Engineer: The target is Required for excision 1-B domain-containing protein: MTGEAVRELLQRLRALQSERVETYRLFEEGHRAYLSSAPRYDFPRYRQLVHEVTVAFSGISREVLDIAGRLRDELGRPDLAQHLARLQEREQEKLQLTAQLQLARQQAQEQPEVDTHQQEVQELKHK

The starting nanobody, numbered sequentially along its chain, is: QVKLEESGGGSVQTGGSLRLTCAASGRTDSILSVGWFRQAPGKEREFVSGIRWIGGKTGYADSVKGRFTISRDNAKNTVDLQMNSLKPEDTAIYYCAASRRVRMLTSPSDAAYWGQGTQVTVSS

The two are predicted to dock like this:
């Protein structure tokens, strides 16, 4: 029973990670559509996209933290809860880098003569 | 802890129009897609239309494409289905459903929440 409960929570975690992957795909798709609308950029639509993505990531993170809490407090698995905490830290950093990369790519497209924008894109891609 | 409530159903003649509204209340920040499904007597519940939270992308079953339009109002927490050029074969109970998944809700098995349904009847 306890092993089955842990397995079910880990299956739920895998589903949540799949939702993260899809959320990133949609974020990139919307950003690329925004960049392709040059020179008449639709900033309000892009700002709405960022809001929508933020809401989705916040919901996913809340569910992962719930899983971590149940592993620690109900199922006696603080080792697994600690791994989830590290996962959450990496996901937060990845979101920040994704946003930075999107901004750098926009700057490189708008100001192609400014070499530092292209340098930043290359640096962010290797992180 | 999400409640979905449909309204706007009723009876119309062939060629008529109806507008269905799905109102969401409770923990609505967990809803990432909304769909309309319908069930005619003796048939399985089938996808009609859906709208995704991220990007607002819409989708339609082939049988309603061009006649039905789904839209959302984030301020009111509502999703509407405008049904035009109605046919007798559109007669069914229409259900609002919501998902916590990012992908568009197109299958009944993916829904996390269901409304009670509203009857739409289209007469000859």

Analyst: Every structure and binding effect here is computed from modelled interfaces rather than measured.

Engineer: What does G55T/R103Y do to the nanobody?

Analyst: It is predicted to bind far more weakly. In CDR2, G55's backbone hydrogen-bonds to target E52. In CDR3, R103 forms a salt bridge with target E19 and rests against E22, acidic partners that suit arginine better than tyrosine. The candidate has no reliable pose, and either swap could be responsible.

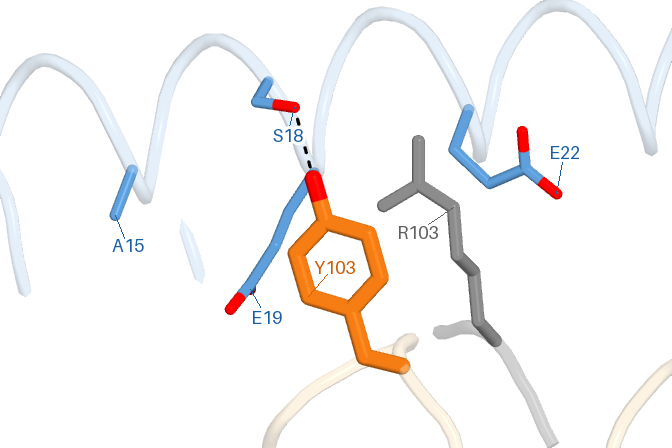
R103Y near target E19 and E22, with the old side chain gray, the new one orange and target residues blue. Here and below, any dashes link polar atoms that lie close in one sampled model; some don't hold up in repeat predictions, and the text doesn't count them.

Engineer: How about D29E/W53H?

Analyst: That is predicted to be neutral. CDR1's D29 has a salt bridge with target R62, whereas glutamate only grazes target V55. CDR2's W53 lies against target E52 and V55 and hydrogen-bonds to E52's backbone, while histidine just brushes E52. These contacts appear dispensable, but the starting design remains the incumbent.

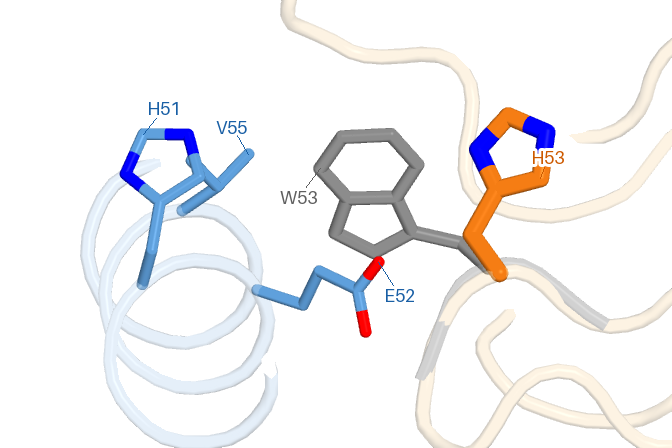
W53H beside target H51, E52 and V55.

Engineer: And I54W/V102K?

Analyst: The pair is predicted to diminish binding sharply. I54 in CDR2 nestles against target L26, E52 and V53. V102 in CDR3 contacts target E22 and L26, and its backbone hydrogen-bonds to E19. No dependable pose emerges, perhaps because these spots favor compact hydrophobic side chains.

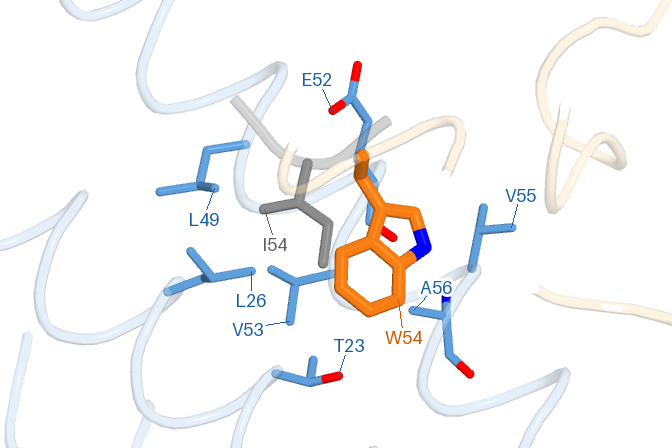
I54W among target L26, L49, E52 and V53.

Engineer: What happens with R101N/V102M?

Analyst: It is predicted to be strongly deleterious, with no clear placement on the target. Asparagine removes the positive charge of CDR3's R101, which lies against target E19. Methionine keeps position 102 hydrophobic but is longer and more flexible. Their effects can't be separated.

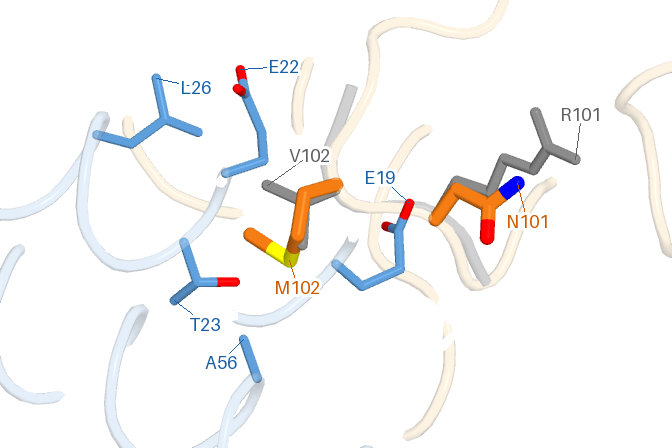
R101N/V102M overlaid on the incumbent's pose, near target E19, E22 and L26.

Engineer: What about W53H/I54Y?

Analyst: Much weaker binding is predicted, and the pose is uncertain. W53H was tolerated alongside D29E, so suspicion falls on I54Y. A large aromatic ring may not fit where isoleucine meets target L26 and V53.

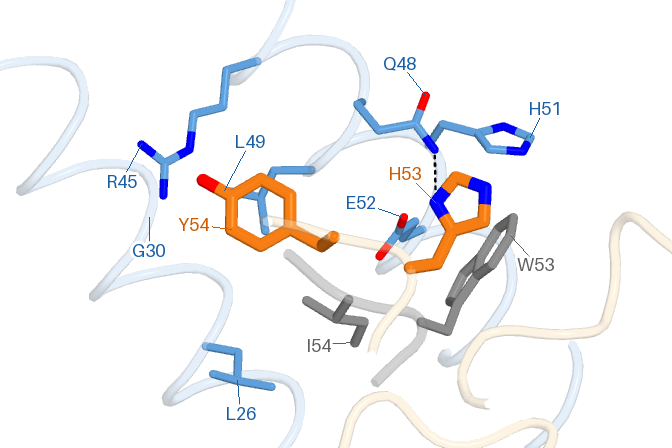
W53H/I54Y near target L26, L49, H51 and E52.

Engineer: How does R27Q/W53K fare?

Analyst: It is predicted to bind more weakly. Neither arginine nor glutamine at CDR1 position 27 holds a steady contact. Lysine at 53 still leans on target E52 but lacks tryptophan's hydrogen bond and its contact with target V55. Histidine lost those without penalty, so the contacts leave this drop unexplained.

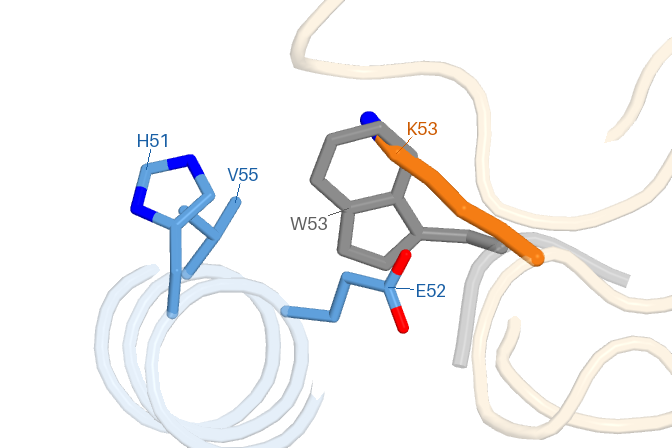
W53K beside target H51, E52 and V55.

Engineer: And R100L/R101P in CDR3?

Analyst: A large loss of binding is predicted, with no trustworthy pose. R100 lightly touches target E19 and E63, and R101 rests on E19. The swaps remove two positive charges facing acidic residues, and proline may also distort the loop.

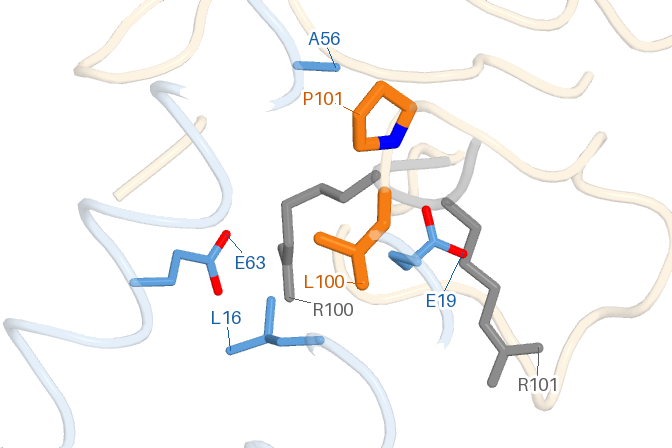
R100L/R101P near target L16, E19 and E63.

Engineer: What comes of D29Y/R52W?

Analyst: This candidate is predicted to be deleterious. Tyrosine cannot reproduce D29's salt bridge with target R62. CDR2's R52 lies against target L26, close to the like-charged R25. Tryptophan would remove that repulsion but add a bulky ring. Without a credible pose, the cause stays open.

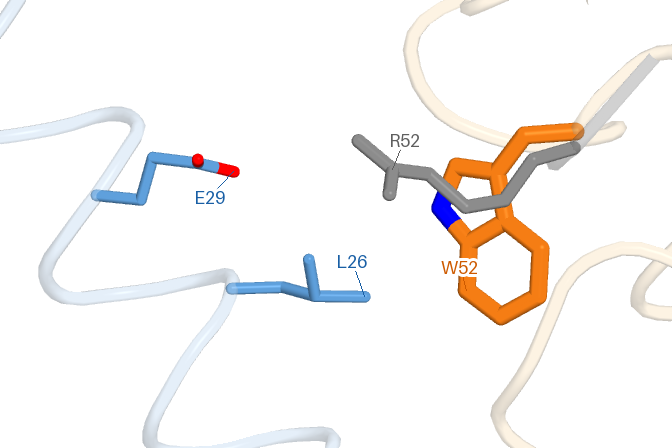
R52W overlaid on the incumbent's pose, beside target L26 and E29.

Engineer: How about R27K/V102F?

Analyst: Binding is predicted to be far weaker, and the pose is unresolved. R27K conserves the charge at a position with no steady contact, making V102F the likelier cause. Phenylalanine may crowd the space valine occupies against target E22 and L26.

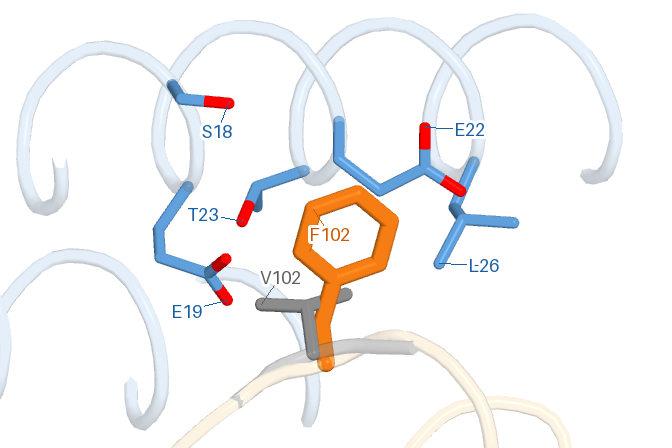
V102F overlaid on the incumbent's pose, near target E19, E22, T23 and L26.

Engineer: And R52V/V102R?

Analyst: Together they are predicted to diminish binding greatly. Both original residues touch target L26, and exchanging their side chains leaves no convincing pose. Valine may be too short at 52, and arginine too long at 102 despite the target glutamates nearby.

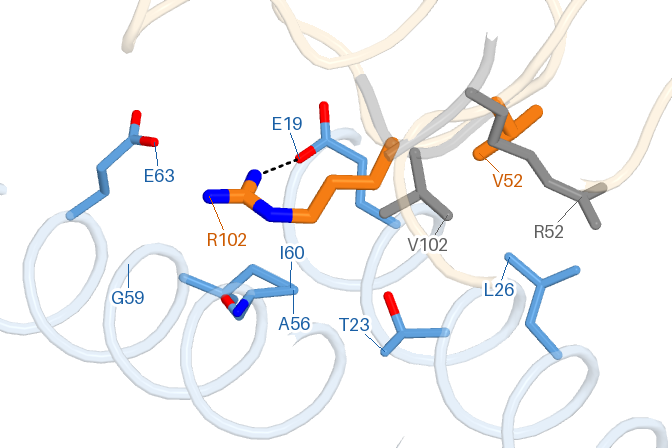
R52V/V102R near target E19, L26, A56 and E63.

Engineer: What does R27I/V102D do?

Analyst: It is predicted to bind more weakly. Position 27 still makes no steady contact, while aspartate loses valine's packing and backbone hydrogen bond, only skimming target E19 and A56. A negative charge plausibly suits this acidic patch poorly. The pose shifts: binder L32 meets target E52 and V55, and binder K57 pairs with target E22, but R52 and R101 lose their packing on target L26 and E19, respectively.

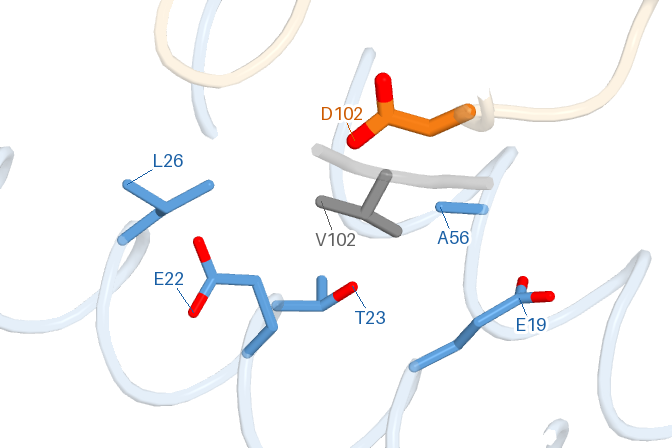
V102D near target E19, E22, L26 and A56.

Engineer: What about L32N/D110E?

Analyst: It is predicted to boost binding and becomes the incumbent. CDR1's L32 sits against target A56, which asparagine only grazes, and CDR3 position 110 has no steady contact before or after. Binder W53 loses its packing on target E52, and framework R72 loses its salt bridge to that residue. These losses don't explain the gain, and neither swap can be credited alone.

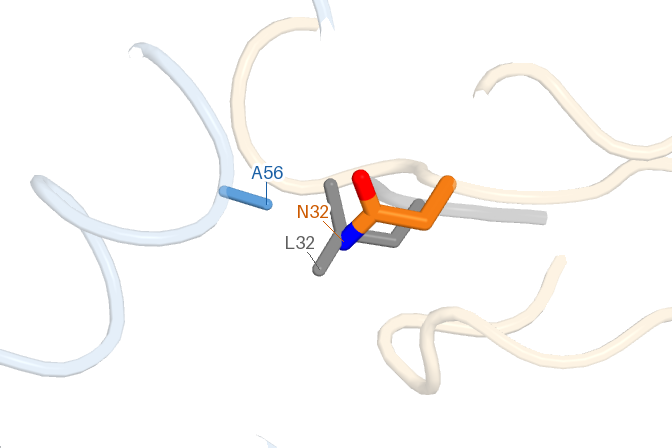
L32N beside target A56.

Engineer: On that background, how does R52Y/R100Q fare?

Analyst: It is predicted to be severely deleterious, with no reliable pose. In this incumbent, R52 has a salt bridge with target E29 as well as its contact with L26, and R100 brushes target E19. Neither replacement is charged, so lost attraction to the target's glutamates may contribute.

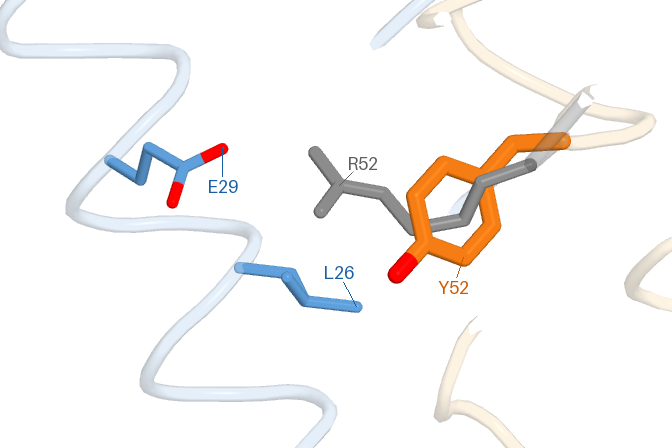
R52Y overlaid on the incumbent's pose, beside target L26 and E29.

Engineer: And W53I/R101E?

Analyst: The candidate is predicted to bind more weakly. Isoleucine, like tryptophan here, hardly touches target E52. Glutamate at 101 still lies against target E19 but replaces arginine's salt bridge with like-charge repulsion, the probable cost. Elsewhere, binder R103 pairs with target E19, and binder R100 approaches the like-charged target R12.

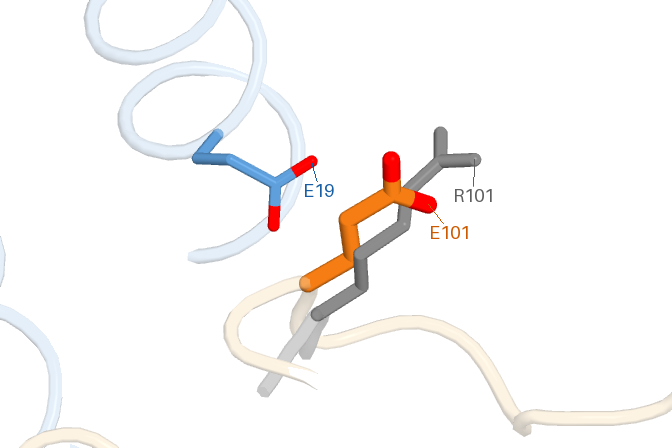
R101E beside target E19.

Engineer: What happens with N32D/W53F?

Analyst: It is predicted to diminish binding. Aspartate sits more closely against target A56 than asparagine does, and phenylalanine keeps only a glancing contact with target E52. Binder R72 regains its salt bridge to E52, and binder N74 hydrogen-bonds to target Q48. The added contacts don't account for the decline, though placing a charge against alanine could be costly.

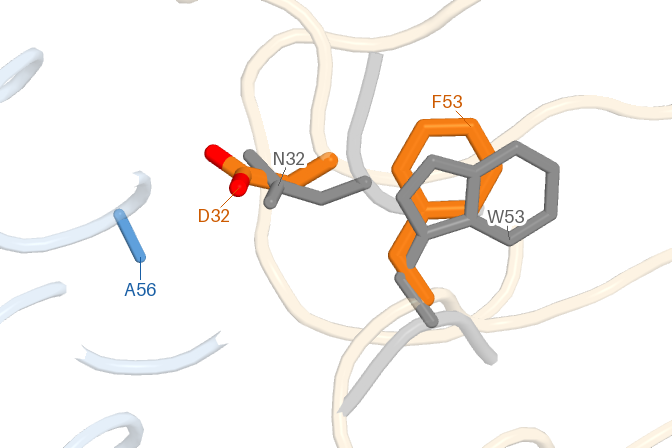
N32D/W53F with target A56.

Engineer: How about W53V/G55L?

Analyst: It is predicted to bind more tightly and becomes the incumbent. Valine, like tryptophan, only brushes target E52. G55 offered backbone hydrogen bonds to target R45 and E52. Leucine keeps the one to E52 and adds packing against target L26, E29, G30 and L49. Binder R103 gains a salt bridge with target E19, while R52 loses its own with target E29.

Covering that largely nonpolar patch plausibly drives the gain, although G55L is never tested alone. The earlier threonine is shorter and more polar, and came paired with R103Y.

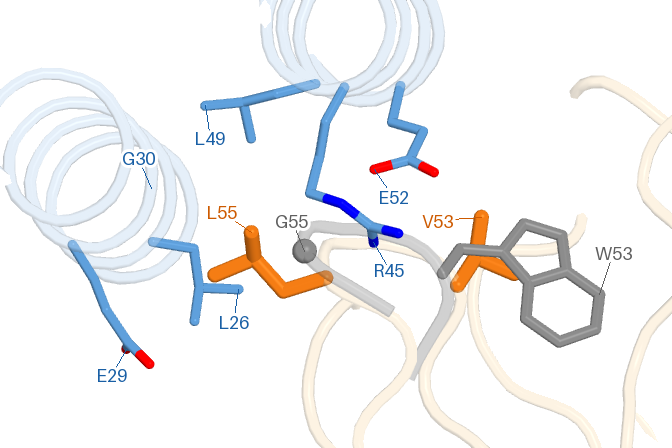
W53V/G55L near target L26, E29, G30, L49 and E52.

Engineer: Which design is best overall?

Analyst: This incumbent, carrying L32N/W53V/G55L/D110E. It has a confidently modelled interface and is predicted to bind far more tightly than the start. Its sequence is: QVKLEESGGGSVQTGGSLRLTCAASGRTDSINSVGWFRQAPGKEREFVSGIRVILGKTGYADSVKGRFTISRDNAKNTVDLQMNSLKPEDTAIYYCAASRRVRMLTSPSEAAYWGQGTQVTVSS

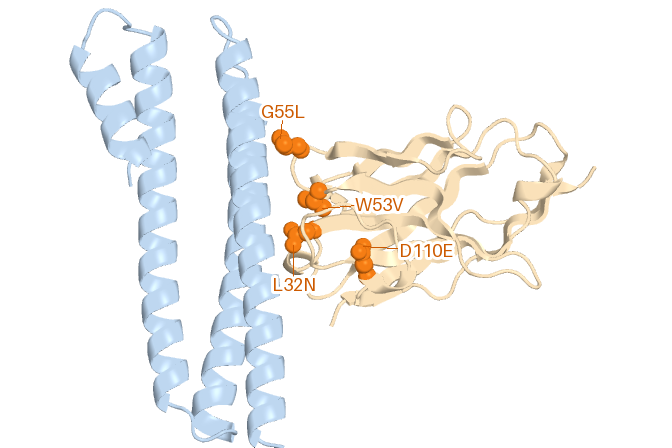
The final complex, with the target pale blue, the binder pale orange and side chains that differ from the start as orange spheres.

Engineer: So what does this target want from a binder?

Analyst: The predictions favor aliphatic packing around L26 on the target's helical face, with positive charge alongside. Binder I54 covers target L26, E52 and V53, L55 extends toward G30 and L49, and V102 meets E22 and L26. The backbones at 55 and 102 hydrogen-bond to target E52 and E19, respectively.

They also favor arginines in CDR3, where R101 and R103 pair with target E19 and R100 with E63. Binder R52 seems worth keeping against target L26 despite the nearby R25. Binder D29 pairs with target R62, though that bridge appears less critical, and position 53 needs no large ring.

Because every swap came in a pair, the cautions are inferences: avoid aromatics at 54, larger or charged side chains at 102, and loss of the arginines facing the target's glutamates, especially a charge reversal at 101.